# Editing a nanobody against xanthine phosphoribosyltransferase

The target is xanthine phosphoribosyltransferase from a Methylocystaceae bacterium.

Target sequence: MKYEMISWARFHQDCRLLAEKLNSLGSFSTLIAVTRGGLAPAAILARELDIRIVETIGIKSYEQETQRGAASVIKGLSGAIATRPVEEILVIDDLADTGTTAQALRRILPGATFVAPYVKPQGACFIDHFIAQFPQDVWIYFPWDTDQDSLYRAPLARKEGAGV

Starting nanobody, numbered sequentially along the chain: QVQLQESGGGLVQPGGSLRLSCAASGDTSNIYSVGWYRQAPGHQRELVAVKYSNGLTKYTESVKGRFTISRDNARKMVYLQMNSLKPEDTAVYYCNAVVVTTSGGYLDYTFYWGQGTQVTVSS

Every structure and outcome here is a computational prediction, and nothing has been measured in a laboratory.

## 1. Tyr32Asp + Tyr106Trp + Tyr109Ile

In the binder's CDR1, Tyr32 lies against target Ile108 and hydrogen-bonds to its backbone. In CDR3, Tyr106 touches target Lys75 and Leu77, while Tyr109 touches target Val73 and Ile108.

Predicted binding is greatly reduced, and the starting design remains the parent sequence. The candidate cannot be placed reliably on the target. Removing two rings from around target Ile108 may be responsible, but no single edit can be blamed.

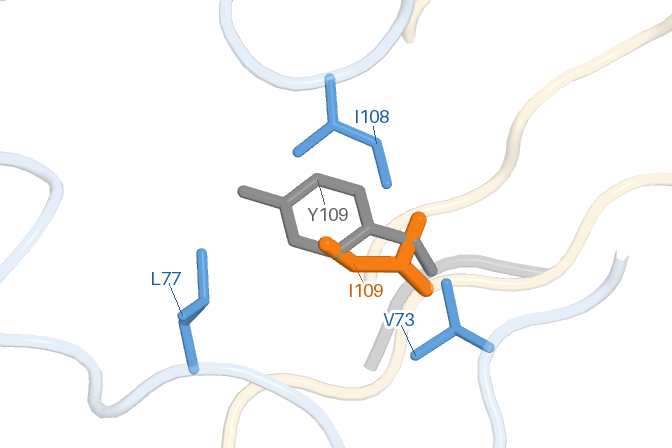
Tyr109Ile overlaid on the parent's pose, with the old side chain gray, the new one orange, and target Val73, Leu77 and Ile108 blue. Here and below, any dashes link polar atoms that lie close in one sampled model; some don't hold up in repeat predictions, and the text doesn't count them.

## 2. Ser33Tyr + Gly105Trp

Ser33 in CDR1 hydrogen-bonds to target Arg107, and Gly105 in CDR3 pairs its backbone with that of target Gly79.

This candidate is a much poorer predicted binder and is dropped. It has no dependable binding position from which to read contacts. Both edits put large rings in place of small residues, so crowding or a distorted loop is plausible.

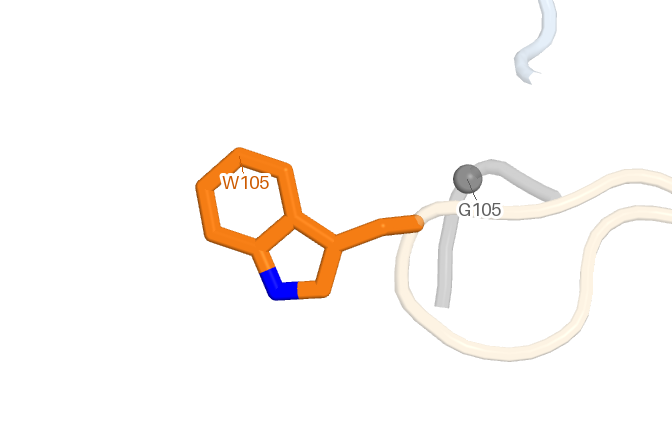
Gly105Trp, with no target residue near enough to be drawn.

## 3. Tyr52Trp + Asn96Asp

Tyr52 in CDR2 hydrogen-bonds to the target backbone at Arg106 and Arg107 and rests on target Arg107 and Pro110. Asn96 in CDR3 hydrogen-bonds to the same Arg107.

Predicted binding is improved, and the candidate becomes the parent sequence. Asp96 forms a salt bridge with target Arg107, while Trp52 keeps the tyrosine's contacts except the bond to target Arg106. Binder Val98 now touches target Arg107, and framework Gln44 loses its bond to target Thr98. Pairing a negative carboxylate with the positive arginine is a likely benefit, although the two edits are not separated here.

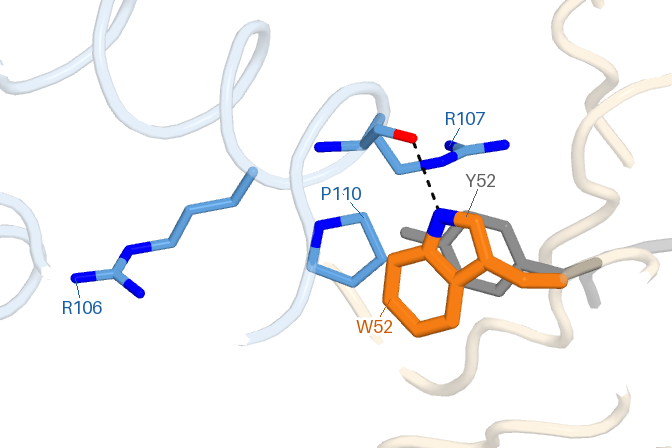
Tyr52Trp beside target Arg106, Arg107 and Pro110.

## 4. Leu107Tyr

Binder Leu107, in CDR3, makes a backbone hydrogen bond with target Leu77 and lies against target Gly79.

The candidate is a better predicted binder, so the edit is carried forward. Tyr107 preserves both contacts and also reaches target Ala82. Glycine and alanine leave a shallow surface on this helix, which a broad ring probably covers better than leucine does.

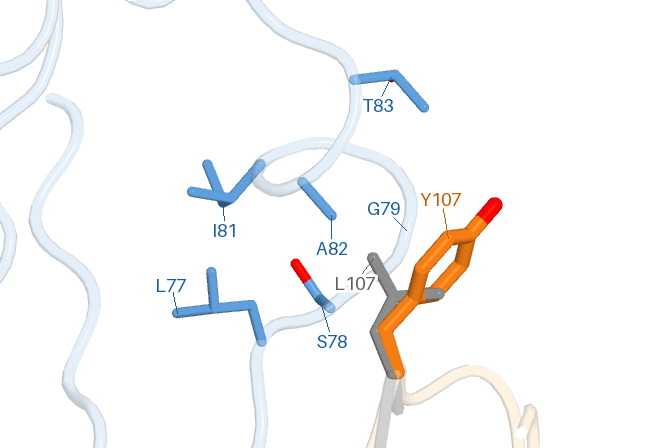
Leu107Tyr with the target segment containing Leu77, Gly79 and Ala82.

## 5. Trp52Tyr + Val98Leu + Tyr107Leu

Two edits restore starting residues, replacing Trp52, which touches target Arg107 and Pro110, and Tyr107, which covers target Gly79 and Ala82. The third lengthens Val98, a CDR3 residue resting on target Arg107.

Predicted binding is improved, and all three edits enter the parent sequence. Leu98 touches both Arg107 and Ile108 of the target, Tyr52 regains its bond to target Arg106, and Leu107 gives up target Ala82. The binder also shifts, bringing its Leu47 backbone to target Gln103 and its Tyr109 to target Gly76 and Leu77. The longer hydrophobic reach of Leu98 may help, but the other edits and the shift leave this uncertain.

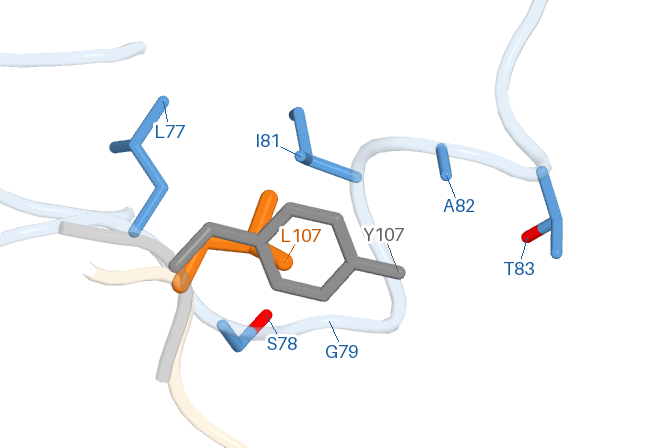
Tyr107Leu near target Leu77, Gly79 and Ala82.

## 6. Leu107Tyr + Asp108Tyr

Binder Leu107 again contacts target Leu77 and Gly79. Its CDR3 neighbor Asp108 has no consistent partner on the target.

The result is a better predicted binder and the new parent sequence. Tyr107 recovers target Ala82, and Tyr108 lies across target Val73, Lys75 and Gly76. As the binder shifts, its Tyr109 trades contacts with target Gly76 and Leu77 for a backbone hydrogen bond with target Val73. Binder Tyr106 now meets target Gly76, and Gln44 meets target Gln122. Candidate 4 supports a contribution from Tyr107. Tyr108 plausibly adds packing along the target strand, though it is not tested alone.

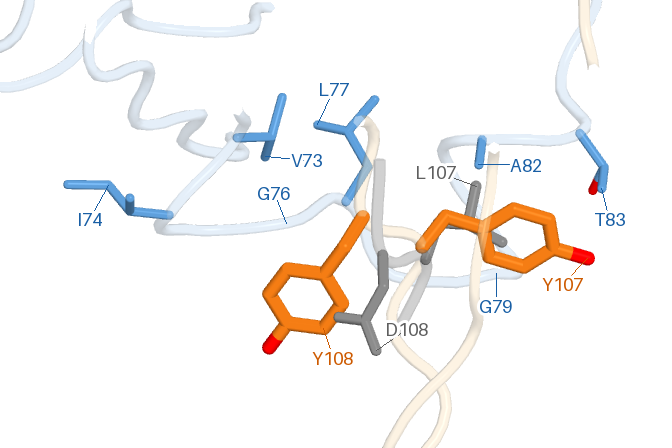
Leu107Tyr + Asp108Tyr alongside target Val73, Gly76, Leu77, Gly79 and Ala82.

## 7. Gly35Ala + Leu98Val

Gly35 in CDR1 only grazes target Arg107, whereas binder Leu98 sits against target Arg107 and Ile108.

Predicted binding is reduced, and the parent sequence stands. Ala35 makes no more contact than glycine did, and Val98 loses target Ile108 and scarcely reaches the arginine. Binder Tyr108 also leaves target Val73, although Phe111 gains contact with target Ile108. The shorter valine probably leaves the helix less well covered, but Ala35 could also contribute.

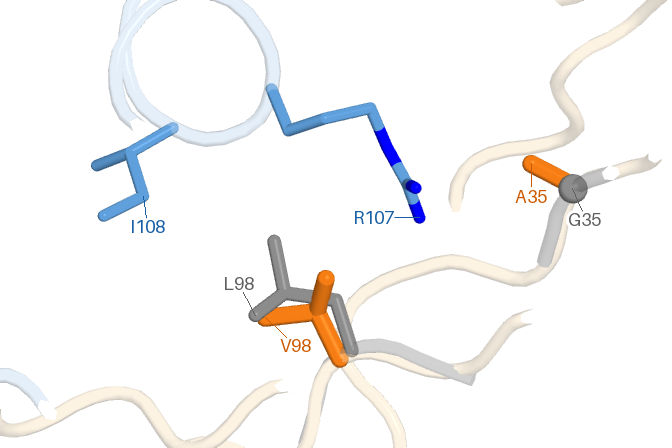
Gly35Ala + Leu98Val facing target Arg107 and Ile108.

## 8. Gly35Ala + Tyr52Trp + Lys58Thr

Binder Gly35 is marginally in contact with target Arg107, as Lys58 in CDR2 is with target Pro110. Binder Tyr52 rests on both target residues and hydrogen-bonds to the arginine's backbone.

Predicted binding is essentially unchanged, so the edits are not kept. Trp52 reproduces the tyrosine's contacts, Ala35 remains marginal, and Thr58 has no lasting contact. Tryptophan probably substitutes well because it also combines an aromatic surface with a hydrogen-bond donor.

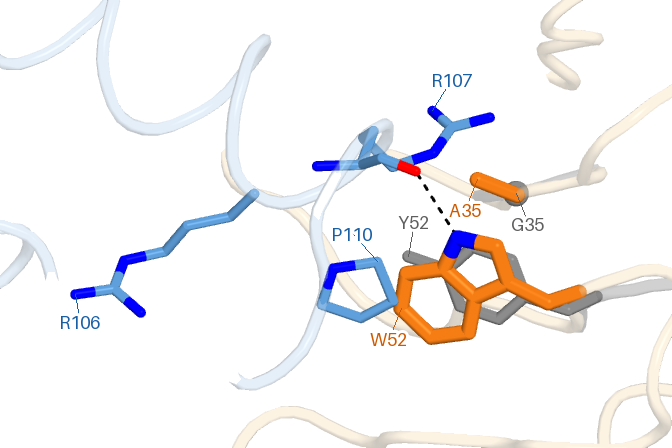
Gly35Ala + Tyr52Trp with target Arg106, Arg107 and Pro110.

## 9. Gly35Ala + Tyr52Trp

This candidate leaves binder Lys58 in place. It again changes Gly35, at the fringe of target Arg107, and Tyr52, which contacts target Arg107 and Pro110.

It is about as good a predicted binder as the parent sequence, which is retained. Contacts at both edited positions persist, though binder Gln44 no longer rests on target Gln122. Ala35 appears to be tolerated, which points to Leu98Val as the costly edit in candidate 7.

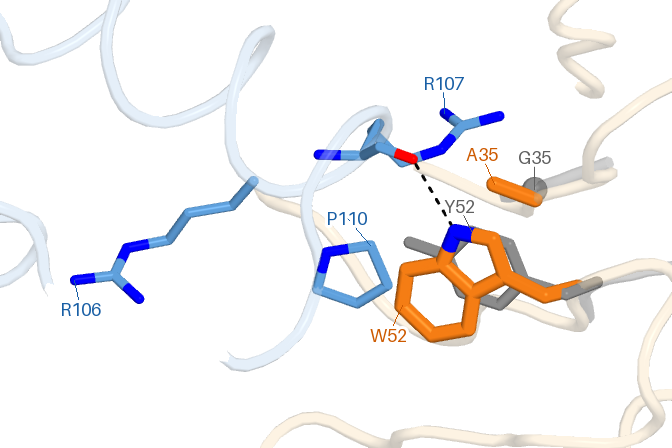
Gly35Ala + Tyr52Trp next to target Arg106, Arg107 and Pro110.

## 10. Tyr52Trp + Lys58Thr

Both edits fall in CDR2, where Tyr52 covers target Arg107 and Pro110 and Lys58 just brushes the proline.

Predicted binding stays about the same, and the parent sequence is kept. Trp52 maintains the packing and the backbone hydrogen bond, while Thr58 finds no steady partner. Together, candidates 8 to 10 suggest that all three substitutions are close to neutral. That makes Asn96Asp the likelier source of the gain in candidate 3.

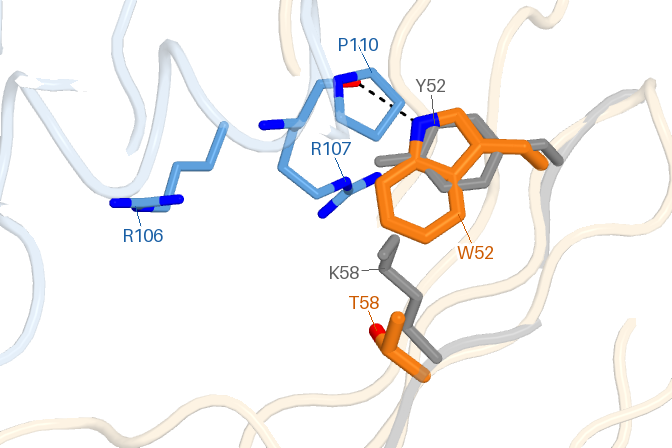
Tyr52Trp + Lys58Thr with target Arg106, Arg107 and Pro110.

## 11. Ser33Phe + Tyr52Asp

Binder Ser33 hydrogen-bonds to target Arg107. Binder Tyr52 bonds to that arginine's backbone and lies against it and target Pro110.

This is a far poorer predicted binder, and it is set aside. Phe33 touches the arginine without a hydrogen bond, and Asp52 makes no sustained contact. Despite some new CDR3 contacts, binder Tyr32 loses target Ile108, and framework Tyr37 loses its bond to the arginine. Extra bulk at position 33, the missing ring at 52, or both may disturb the fit around this helix.

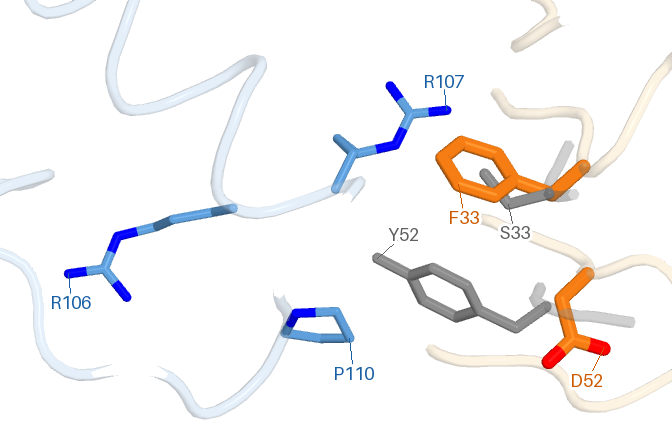
Ser33Phe + Tyr52Asp near target Arg106, Arg107 and Pro110.

## 12. Phe111Val

Phe111 in CDR3 pairs its backbone with target Ala71 and nestles among target Ala71, Ala104 and Arg107.

Predicted binding is sharply reduced, so phenylalanine stays. Val111 retains the backbone bond but none of the packing. A few contacts form elsewhere, yet binder Tyr32 and Val50 lose target Ile108 and Arg107, respectively. This single edit shows that the side chain matters in the prediction, probably because the ring spans a gap between target loop and helix that valine cannot fill.

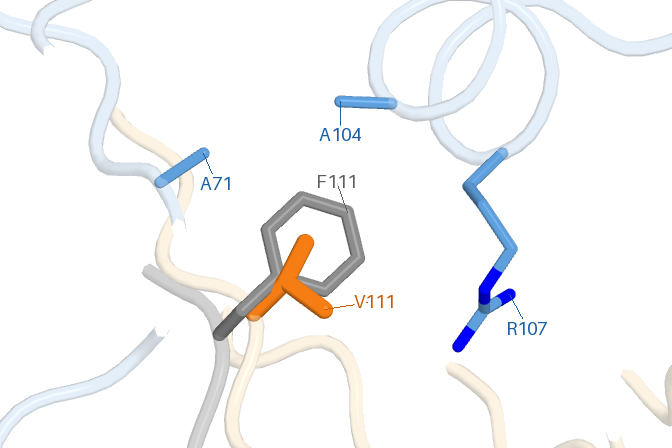
Phe111Val among target Ala71, Ala104 and Arg107.

## 13. Tyr109His

Binder Tyr109 shares a backbone hydrogen bond with target Val73 and contacts both Val73 and Ile108 of the target.

The candidate is a poorer predicted binder and is not kept. His109 holds the backbone bond and the isoleucine contact but no longer packs against the valine. Binder Gln44 and Tyr52 also lose packing, against target Gln122 and Arg107 respectively. A smaller, more polar ring seems less suited to bridging two hydrophobic side chains.

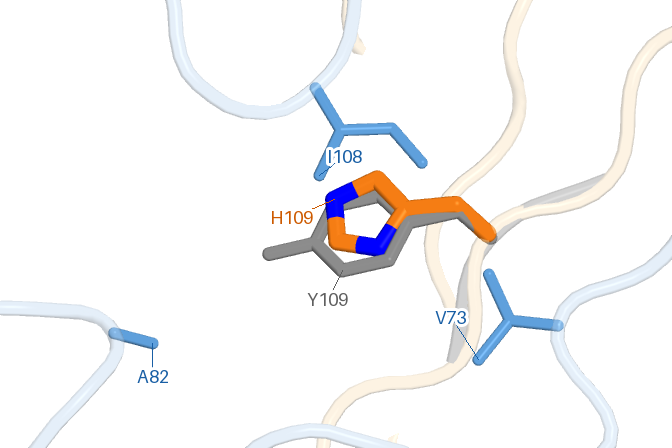
Tyr109His with target Val73, Ala82 and Ile108.

## 14. Tyr32His + Tyr52Phe + Tyr107Arg

Binder Tyr32 and Tyr52 pack around the end of a target helix, hydrogen-bonding to its backbone at Ile108 and Arg107, respectively. Binder Tyr107 covers target Gly79 and Ala82.

Predicted binding is reduced, leaving the parent sequence in place. His32 makes only glancing contact, and Phe52, lacking a hydroxyl, keeps only target Pro110. The binder's new Arg107 retains target Ala82 and the backbone bond to target Leu77 but loses target Gly79. The missing tyrosine hydrogen bonds offer a reasonable explanation, though the cost cannot be divided among the edits.

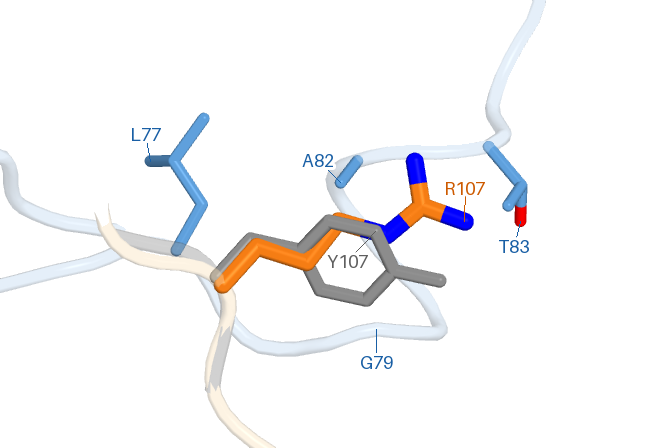
Tyr107Arg beside target Leu77, Gly79, Ala82 and Thr83.

## 15. Asp96Gln + Tyr109Phe

Binder Asp96 forms the salt bridge with target Arg107, and binder Tyr109 spans target Val73 and Ile108.

A much poorer predicted binder results, and neither edit is adopted. Gln96 offers the arginine a neutral hydrogen bond, while Phe109 keeps the tyrosine's contacts. Loss of the charge pair is the likelier cause and agrees with candidate 3, but a role for the Tyr109 hydroxyl is not excluded.

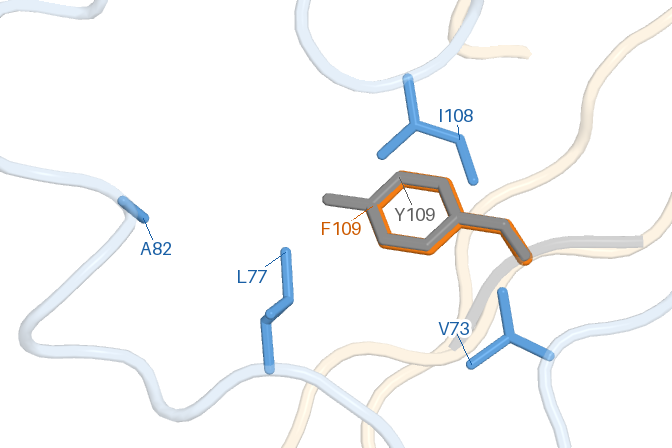
Tyr109Phe with target Val73, Leu77, Ala82 and Ile108.

## 16. Tyr52Leu + Tyr109Leu

Binder Tyr52 rests on target Arg107 and Pro110, and binder Tyr109 on target Val73 and Ile108.

Predicted binding is greatly reduced, and the parent sequence is retained. No reliable arrangement of the complex emerges, so contacts cannot explain the result. Leucine is hydrophobic but lacks tyrosine's flat ring and hydroxyl, which may matter at either position.

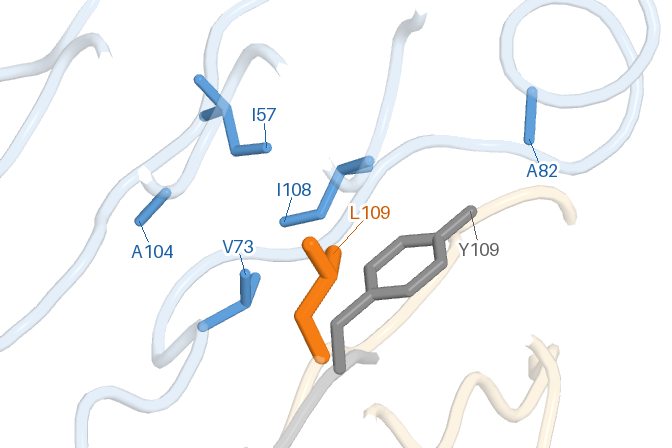
Tyr109Leu overlaid on the parent's pose, near target Val73, Ala82, Ala104 and Ile108.

## 17. Ser33Glu + Leu98Gly

Binder Ser33 hydrogen-bonds to target Arg107, while binder Leu98 lies against that arginine and target Ile108.

The candidate is a far poorer predicted binder and is discarded. Glu33 gains a salt bridge and packing with the arginine, but Gly98 hardly touches it. Neither Gly98 nor binder Tyr32 now packs against target Ile108. The added charge pair apparently cannot make up for the missing leucine, or the larger side chain at position 33 is itself harmful.

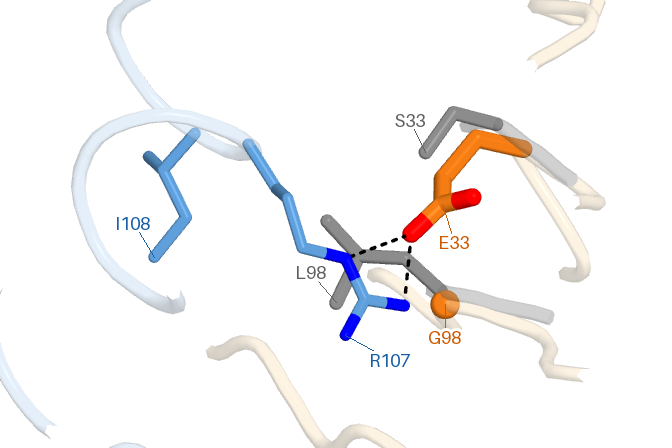
Ser33Glu + Leu98Gly facing target Arg107 and Ile108.

## The resulting design

Candidate 6 is the best design overall and a far better predicted binder than the starting nanobody, with a confidently modelled interface. Its net edits, Asn96Asp + Val98Leu + Leu107Tyr + Asp108Tyr, all lie in CDR3.

Final sequence: QVQLQESGGGLVQPGGSLRLSCAASGDTSNIYSVGWYRQAPGHQRELVAVKYSNGLTKYTESVKGRFTISRDNARKMVYLQMNSLKPEDTAVYYCDALVVTTSGGYYYYTFYWGQGTQVTVSS

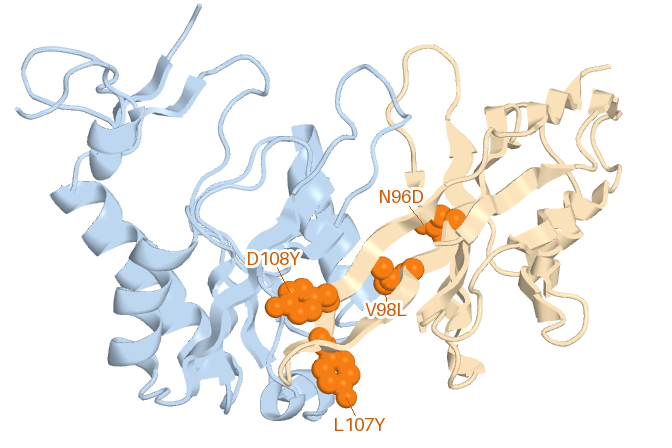
The whole final complex, with the target pale blue, the binder pale orange and the side chains that differ from the start as orange spheres.

## What this target wants from a binder

The predictions favor a binder that surrounds target Arg107 and covers the neighboring Ile108. On the binder, this means a negative charge at Asp96, hydrogen bonds from the small Ser33 and from Tyr37, and hydrophobic side chains with enough reach at Leu98 and Phe111. Tyr32 bonds to the helix backbone, as does position 52, where an aromatic hydrogen-bond donor is favored and tyrosine and tryptophan serve about equally.

Along target residues 71 to 82, the predictions favor backbone pairing through binder positions 105, 107, 109 and 111, together with aromatic packing. Single edits support tyrosine over leucine at 107 and over histidine at 109, while the support for binder Tyr108 comes from a paired edit.

Modest changes at binder positions 35 and 58 make little predicted difference. The clearest edit to avoid is shrinking Phe111. Combined edits also argue against shortening Leu98, neutralizing Asp96, enlarging Ser33, replacing Tyr32, or removing the ring or donor at position 52.